# A minibinder at the strand edge of an acyl dehydratase

The starting design is a 66-residue minibinder modelled against an acyl dehydratase from Solirubrobacterales.

Target sequence, possibly one domain of the protein: MADASHIGLEIDRFSFPVEAGKLREWAVAVGGQDVETVPLTFAAVASHHRDQAAMVAALDLDIRRVVVGSVDWEYRAPVRVGDTLTGARVVTGVRTNDRGMTFITIETALRRADGEVAIVQTDTVIELP

Starting binder sequence: MREGDVYILTPDGEVRPAPPVSITIDNLDPDDPDRVRVRIDWYDPEKDELVGPVALDEGDVVPVQR

Predicted structure:
Amino acid sequence: MADASHIGLEIDRFSFPVEAGKLREWAVAVGGQDVETVPLTFAAVASHHRDQAAMVAALDLDIRRVVVGSVDWEYRAPVRVGDTLTGARVVTGVRTNDRGMTFITIETALRRADGEVAIVQTDTVIELP
Amino acid sequence: MREGDVYILTPDGEVRPAPPVSITIDNLDPDDPDRVRVRIDWYDPEKDELVGPVALDEGDVVPVQR
């Protein structure tokens, strides 16, 4: 069970290559957006490169009771086809409410090769009682 | 914002709607259109209520901006 002792825990690190072929596949799935530019919402594809089993194991979660509470993307610098972003996920918050729902906040910084953080993704996931 | 502009892309390549409580888009720098924040909420903290719900292992959250 996740608790405050998990705050600061690094869950994983990963690489997120921004590939033209993946942009095309994503655009087809979501209804034919322009594939020649990186759409604002393409950052969601970064989740294909993270290890959910690593998160479940690190936080002692029951995956069947974990749901998405929120997702937040802050865009700080441009991302282009051919870039490879490096991501690191860190637990930044854990709280439990009176109904026994545990809210876990996870921050993912996606960095360009020059070291600049291009995107900060913040997820809140909820383990239900 | 339009309700229902958020989808789940399953590992099998299927897409289903996952309408949230809210979608918020903020321009963080009026002189730079690339400085934006996009936030999607399925949990309503005022009502302590969860919409959906979207299971973590169901697939990828795919917001569609219109």
């Amino acid at each position: 069970m996740a608790d405050a002792s998990h705050i600061g825990l690094e869950i994983d690190r990963f690489s997120f290559p921004v590939e033209a072929g993946k942009l095309r596949e994503w655009a087809v799935a979501v209804g034919g957006q322009d594939v020649e530019t990186v759409p604002l919402t393409f950052a969601a594809v970064a989740s294909h490169h993270r290890d959910q089993a690593a998160m479940v194991a690190a936080l002692d979660l029951d995956i069947r009771r974990v749901v998405v509470g929120s997702v937040d993307w802050e865009y700080r610098a441009p991302v282009r086809v051919g870039d490879t972003l490096t991501g690191a996920r860190v637990v930044t918050g854990v709280r439990t409410n009176d109904r026994g729902m545990t809210f876990i906040t996870i921050e993912t910084a996606l960095r360009r090769a020059d070291g600049e953080v291009a995107i900060v993704q913040t997820d809140t996931v909820i383990e239900l009682p | 914002m339009r309700e229902g502009d958020v989808y789940i892309l399953t590992p099998d390549g299927e897409v289903r709607p996952a309408p949230p409580v809210s979608i918020t888009i903020d321009n963080l720098d009026p002189d730079d259109p690339d400085r934006v924040r996009v936030r999607i909420d399925w949990y309503d903290p005022e009502k302590d209520e969860l919409v959906g719900p979207v299971a973590l292992d169901e697939g990828d959250v795919v917001p569609v901006q219109r």

The binder's fourth strand and the loop after it, from V36 to Y43, pair backbone to backbone with the target strand running from G69 to Y75. Binder V54 and L56 continue the pairing along target V68 and V66, while the binder's fifth strand lies against the target's helices.

All structures here are computed, and each effect reflects a prediction about the interface rather than a measurement. Each step edits the best binder so far, called the parent.

## The paired strand and its neighbours

Step 1 is W42->F/V61->I. W42 lies over target V68, G69 and S70, while V61 only grazes target A44, V71 and W73. Compared with the parent, the pair is predicted to enhance affinity, and both edits carry forward. F42 gives up target S70 but keeps V68 and the backbone hydrogen bond to G69, and I61 now reaches V68 too. A smaller ring and a longer aliphatic side chain may fit better around that valine, though neither edit is tested alone.

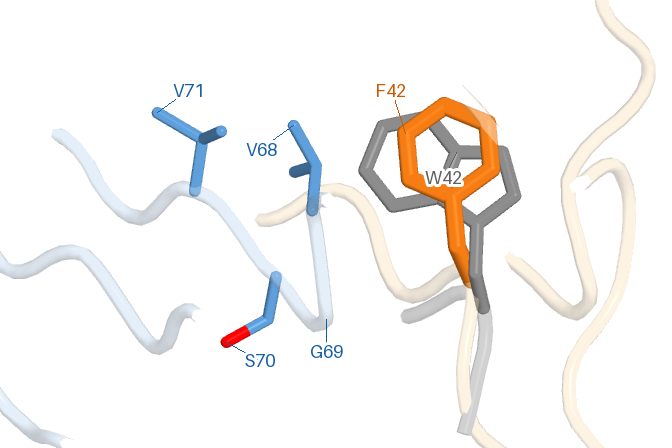
W42->F beside target V68, G69, S70 and V71, with the old side chain gray, the new one orange and target residues blue. Throughout, dashed lines are the polar contacts of just the one model drawn; a bond that most other predictions lack is treated as absent in the text.

Step 2 is V36->A/Q65->L. V36 touches target L40 and pairs with the backbone of Y75, and Q65 skims target L40 and T41. As far as predicted binding goes, the pair is neutral, so the parent stays. A36 keeps both contacts and L65 remains peripheral, although binder R35 loses its salt bridge to target E74. Position 36 probably contributes mostly through its backbone.

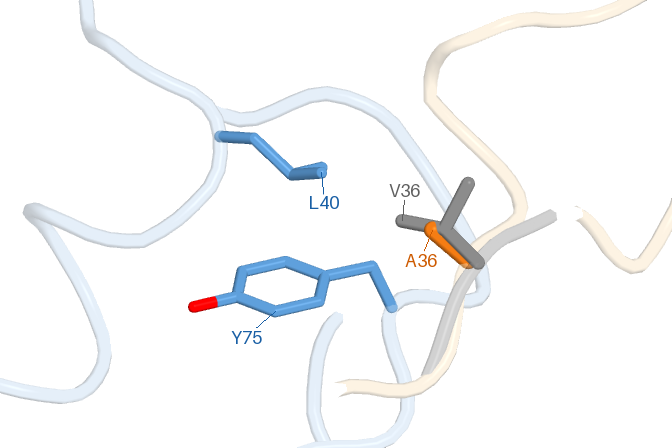
V36->A beside target L40 and Y75.

Step 3 is R35->L/V38->I. R35 forms a salt bridge with target E74 and leans on R76, while V38 meets target W73 through both backbone and side chain. Think of this pair as a predicted upgrade to binding, and the variant becomes the parent. L35 rests against target R76 and A77, and I38 adds target L40 while keeping W73. Fuller hydrophobic packing, or removing a positive charge beside the target's arginine, may outweigh the lost salt bridge.

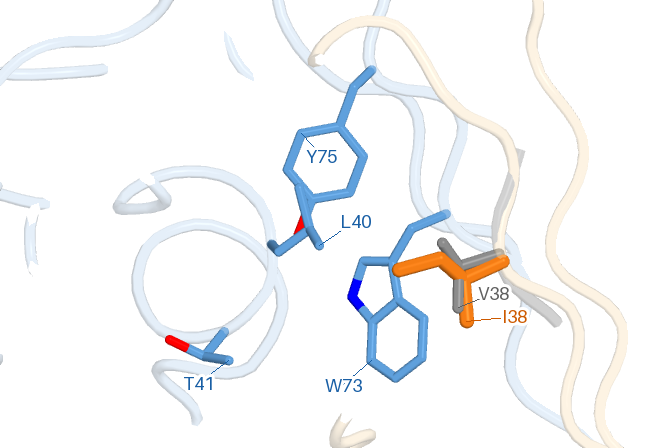
V38->I among target L40, T41, W73 and Y75.

Step 4 is L35->I/Q65->L. L35 contacts target R76 and A77, and Q65 hardly reaches target L40. Benchmarked against the parent, the variant ranks lower for predicted binding. I35 keeps the same partners and L65 meets target T41, but binder R37 loses target E74 and binder P53 loses target V67. Since Q65->L also appears in neutral step 2, suspicion falls on isoleucine's branching near the backbone, though the local contacts do not explain the drop.

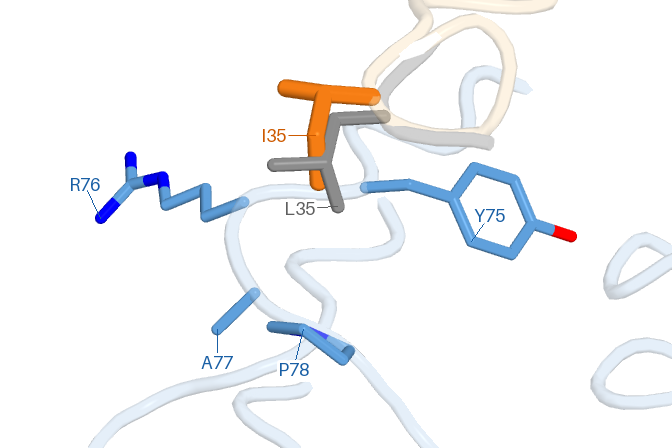
L35->I beside target Y75, R76, A77 and P78.

## The polar contacts and the long loop

Step 5 is R39->L/D48->K. R39 has a hydrogen bond to target S70 and a salt bridge to D72, and D48 has a salt bridge to target R99. Where these edits are made, predicted affinity falls steeply. The variant cannot be placed reliably on the target, so its contacts are unknown. Leucine cannot replace arginine's polar bonds, and lysine would bring a positive charge near target R99, so either edit could be responsible.

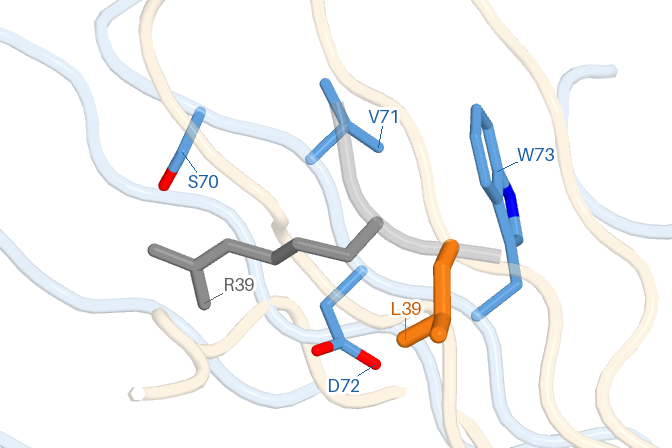
R39->L, laid onto the parent's pose, with target S70, V71, D72 and W73.

Step 6 is A55->G/D60->P. A55 brushes target V66, V67 and V68, while D60 touches target W26 and hydrogen-bonds to S47 and H48. Compared with the parent, the pair is predicted to reduce affinity sharply. G55 stays marginal, and P60 sits against target A44 and H48 without those hydrogen bonds. Their loss is a likely cause, although proline could also distort the strand and glycine could loosen the loop.

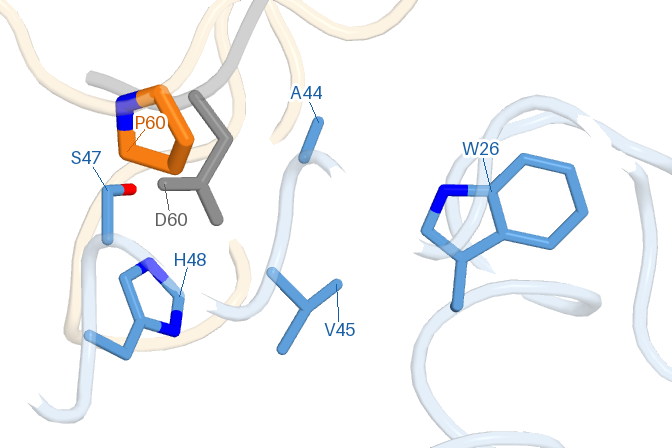
D60->P among target W26, A44, V45, S47 and H48.

Step 7 is Y43->F/L50->F. Y43 nestles against target M101, F103 and I126, and L50 touches target V67. For predicted binding, the pair is strongly detrimental. F43 keeps the tyrosine's partners, and F50 spreads onto target M101, I126 and L128, while binder P53 loses target V67. The two rings may crowd one patch, or the missing hydroxyl may matter, but the contacts do not settle it.

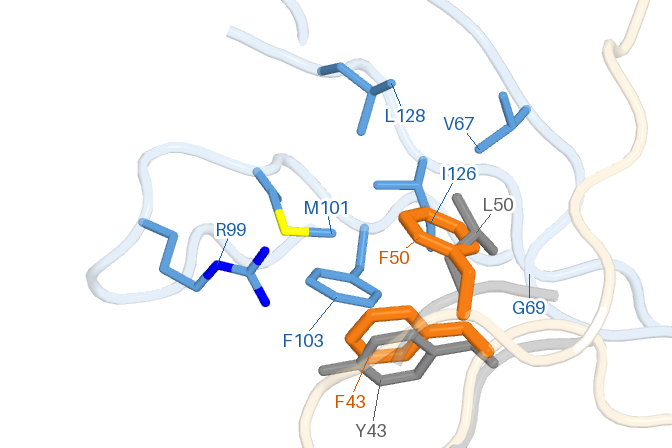
Y43->F/L50->F with target V67, M101, F103, I126 and L128.

Step 8 is R37->Y/V62->S. R37 forms a salt bridge with target D72 and lies along E74, and V62 contacts target V30 and T41. This amounts to a large downgrade in predicted binding. No dependable pose emerges. Plausibly, tyrosine forfeits the charge match with the acidic strand, while serine gives up nonpolar contact with the helices.

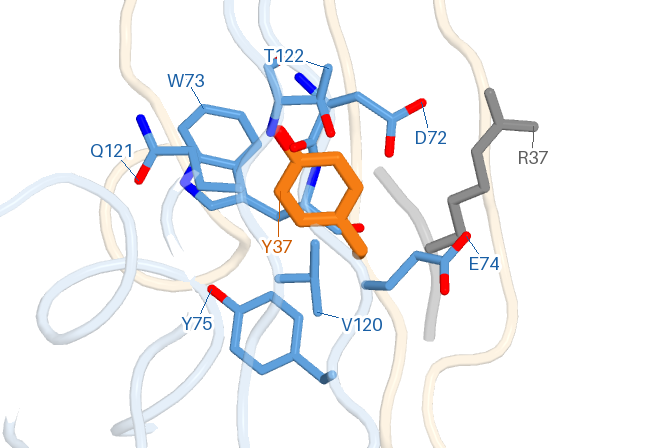
R37->Y, laid onto the parent's pose, near target D72, W73, E74 and Y75.

## Around target V68 and V66

Step 9 is F42->W/I61->Q. Both parent residues touch target V68. Set against the parent, the variant ranks far lower for predicted binding. W42 recovers its starting contacts, while Q61 leaves target V68 and makes a backbone hydrogen bond with target S47. This fits step 1: the site seems to prefer phenylalanine alongside a nonpolar residue at binder position 61, though the two effects remain entangled.

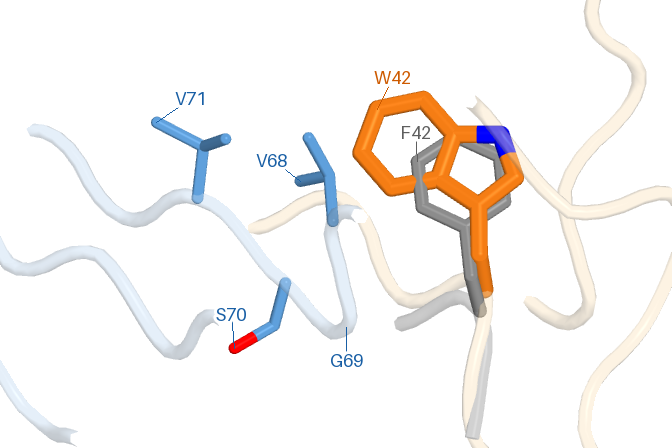
F42->W beside target V68, G69, S70 and V71.

Step 10 is L35->D/F42->G. L35 rests on target R76 and A77, and F42 covers target V68. With these edits, modelled affinity drops steeply. D35 has no lasting contact despite the nearby arginine, and G42 keeps only the backbone bond to target G69. Losing side-chain packing at both ends of the paired stretch probably explains the fall.

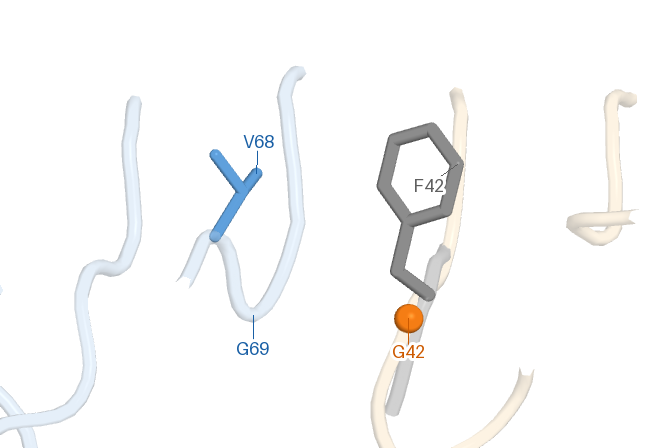
F42->G beside target V68 and G69.

Step 11 is R37->W/L56->W. R37 holds its salt bridge to target D72, and L56 sits among target Q52, M55, I63 and V66. Relative to the parent, the pair is predicted to reduce affinity. W37 still touches target D72 and E74 but has no salt bridge. W56 adds a hydrogen bond to target Q52 and reaches V68, D123 and V125. Either the added surface fails to repay the lost charge pair, or the larger ring fits poorly.

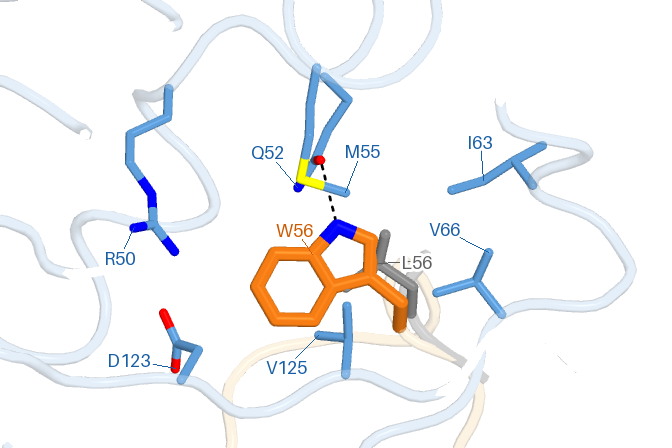
L56->W among target Q52, M55, I63, V66, D123 and V125.

## The rim of the interface

Step 12 is V15->S/D57->M. V15 touches target A29, and D57 touches target I63. As far as computed binding goes, the pair is detrimental. S15 hydrogen-bonds to the backbone of target A29 and M57 stays on target I63, but binder Y43 loses its backbone bond to target G69. That distant loss suggests a disturbed strand pairing, which cannot be assigned to either edit.

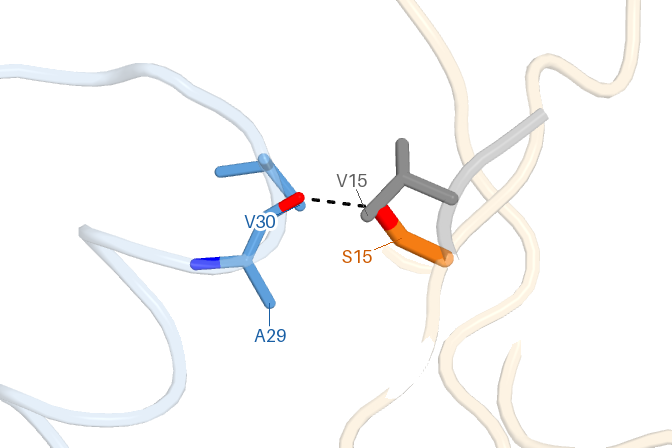
V15->S beside target A29 and V30.

Step 13 is L35->R/D48->P. L35 lies against target R76 and A77, while D48 holds target R99 by a salt bridge and a backbone hydrogen bond. Think of this as a major predicted downgrade. R35 regains its salt bridge to target E74 and bonds to the backbone of Y75, but P48 merely touches target R99. Losing the acid is a plausible cause, as in step 5, though this variant also undoes part of step 3.

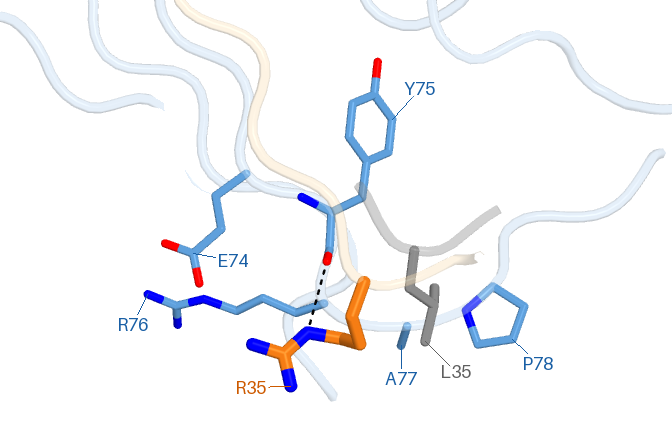
L35->R beside target E74, Y75, R76, A77 and P78.

## The middle of the strand pairing

Step 14 is R39->H/I61->D. R39 engages target S70 and D72, and I61 contacts target V68. Benchmarked against the parent, the variant ranks much lower for predicted binding. The pose shifts, H39 offers target D72 a hydrogen bond in place of the salt bridge, and D61 finds no steady partner. Binder I40 also loses target W73. A weaker charge match and a carboxylate beside a nonpolar patch may both contribute.

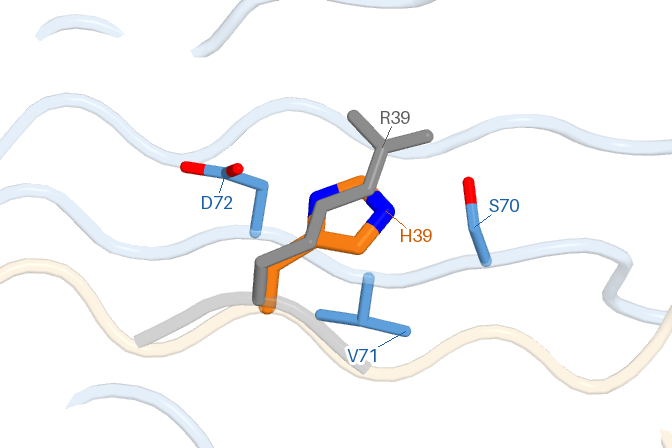
R39->H beside target S70, V71 and D72.

Step 15 is F42->L/Q65->K. F42 lies on target V68, and Q65 is at the fringe of target L40. Where these edits are made, expected affinity declines. L42 touches target V68 and G69 and keeps the backbone bond, K65 stays peripheral, and binder Y43 loses target M101. Leucine may support the loop less well than a flat ring, although its own contacts show no clear defect.

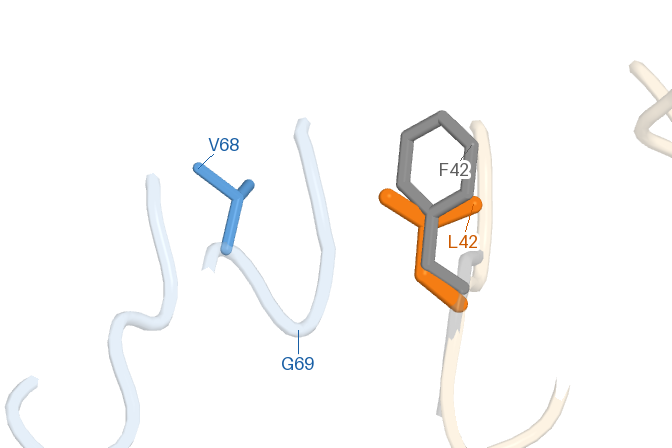
F42->L beside target V68 and G69.

Step 16 is I40->V/F42->L. I40 pairs with the backbone of target V71 and reaches W73, while F42 covers target V68. Compared with the parent, the pair is predicted to reduce affinity greatly. L42 behaves as in step 15, V40 keeps its backbone bond but falls short of target W73, and binder D60 loses its hydrogen bond to target H48. The steeper fall than in step 15 points toward the shortened side chain at 40, although the variants also differ at 65.

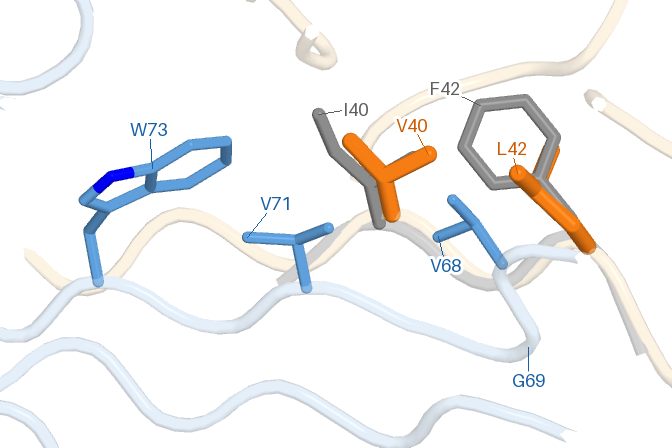
I40->V/F42->L with target V68, G69, V71 and W73.

## The whole interface

The best design is the step 3 variant, carrying R35->L/V38->I/W42->F/V61->I. It is predicted to bind far better than the start, and its interface is modelled with confidence.

Final binder sequence: MREGDVYILTPDGEVRPAPPVSITIDNLDPDDPDLVRIRIDFYDPEKDELVGPVALDEGDIVPVQR

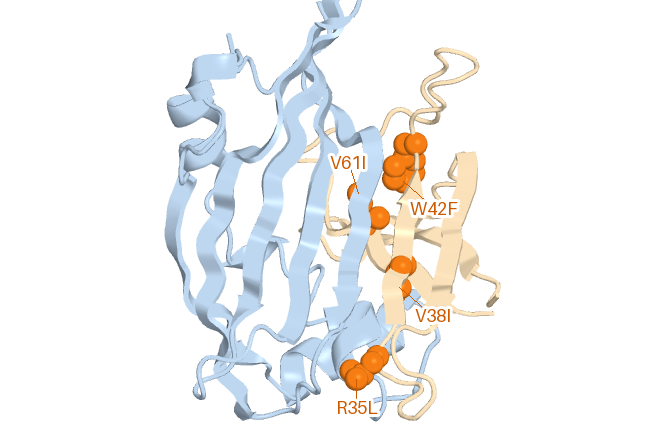
The final complex, with the target pale blue, the binder pale orange and side chains that differ from the start as orange spheres.

The predictions favor a binder that pairs its backbone along target V66 to Y75, using positions 36, 38, 40, 42, 43, 54 and 56. They favor closely fitted nonpolar side chains around that pairing: I38 and I40 on target W73, F42 and I61 on target V68, and L35 on target R76 and A77. The best design also keeps Y43 against target M101, F103 and I126, L56 against target M55 and I63, and V62 against target V30. Its polar anchors are R37 and R39 at target D72, D48 at target R99, and D60 at target S47 and H48.

Because every edit comes in a pair, preferences at single positions are inferences. Binder positions 36 and 65 look the most tolerant. The predictions argue against removing the charged anchors, putting a polar residue at 61, shrinking I40 or F42, or placing proline at 48 or 60. Variants with larger aromatics at 50 or 56 reach more of the target yet are predicted to bind less well, so the favored approach is to adjust hydrophobic fit modestly while keeping the backbone pairing and polar anchors intact.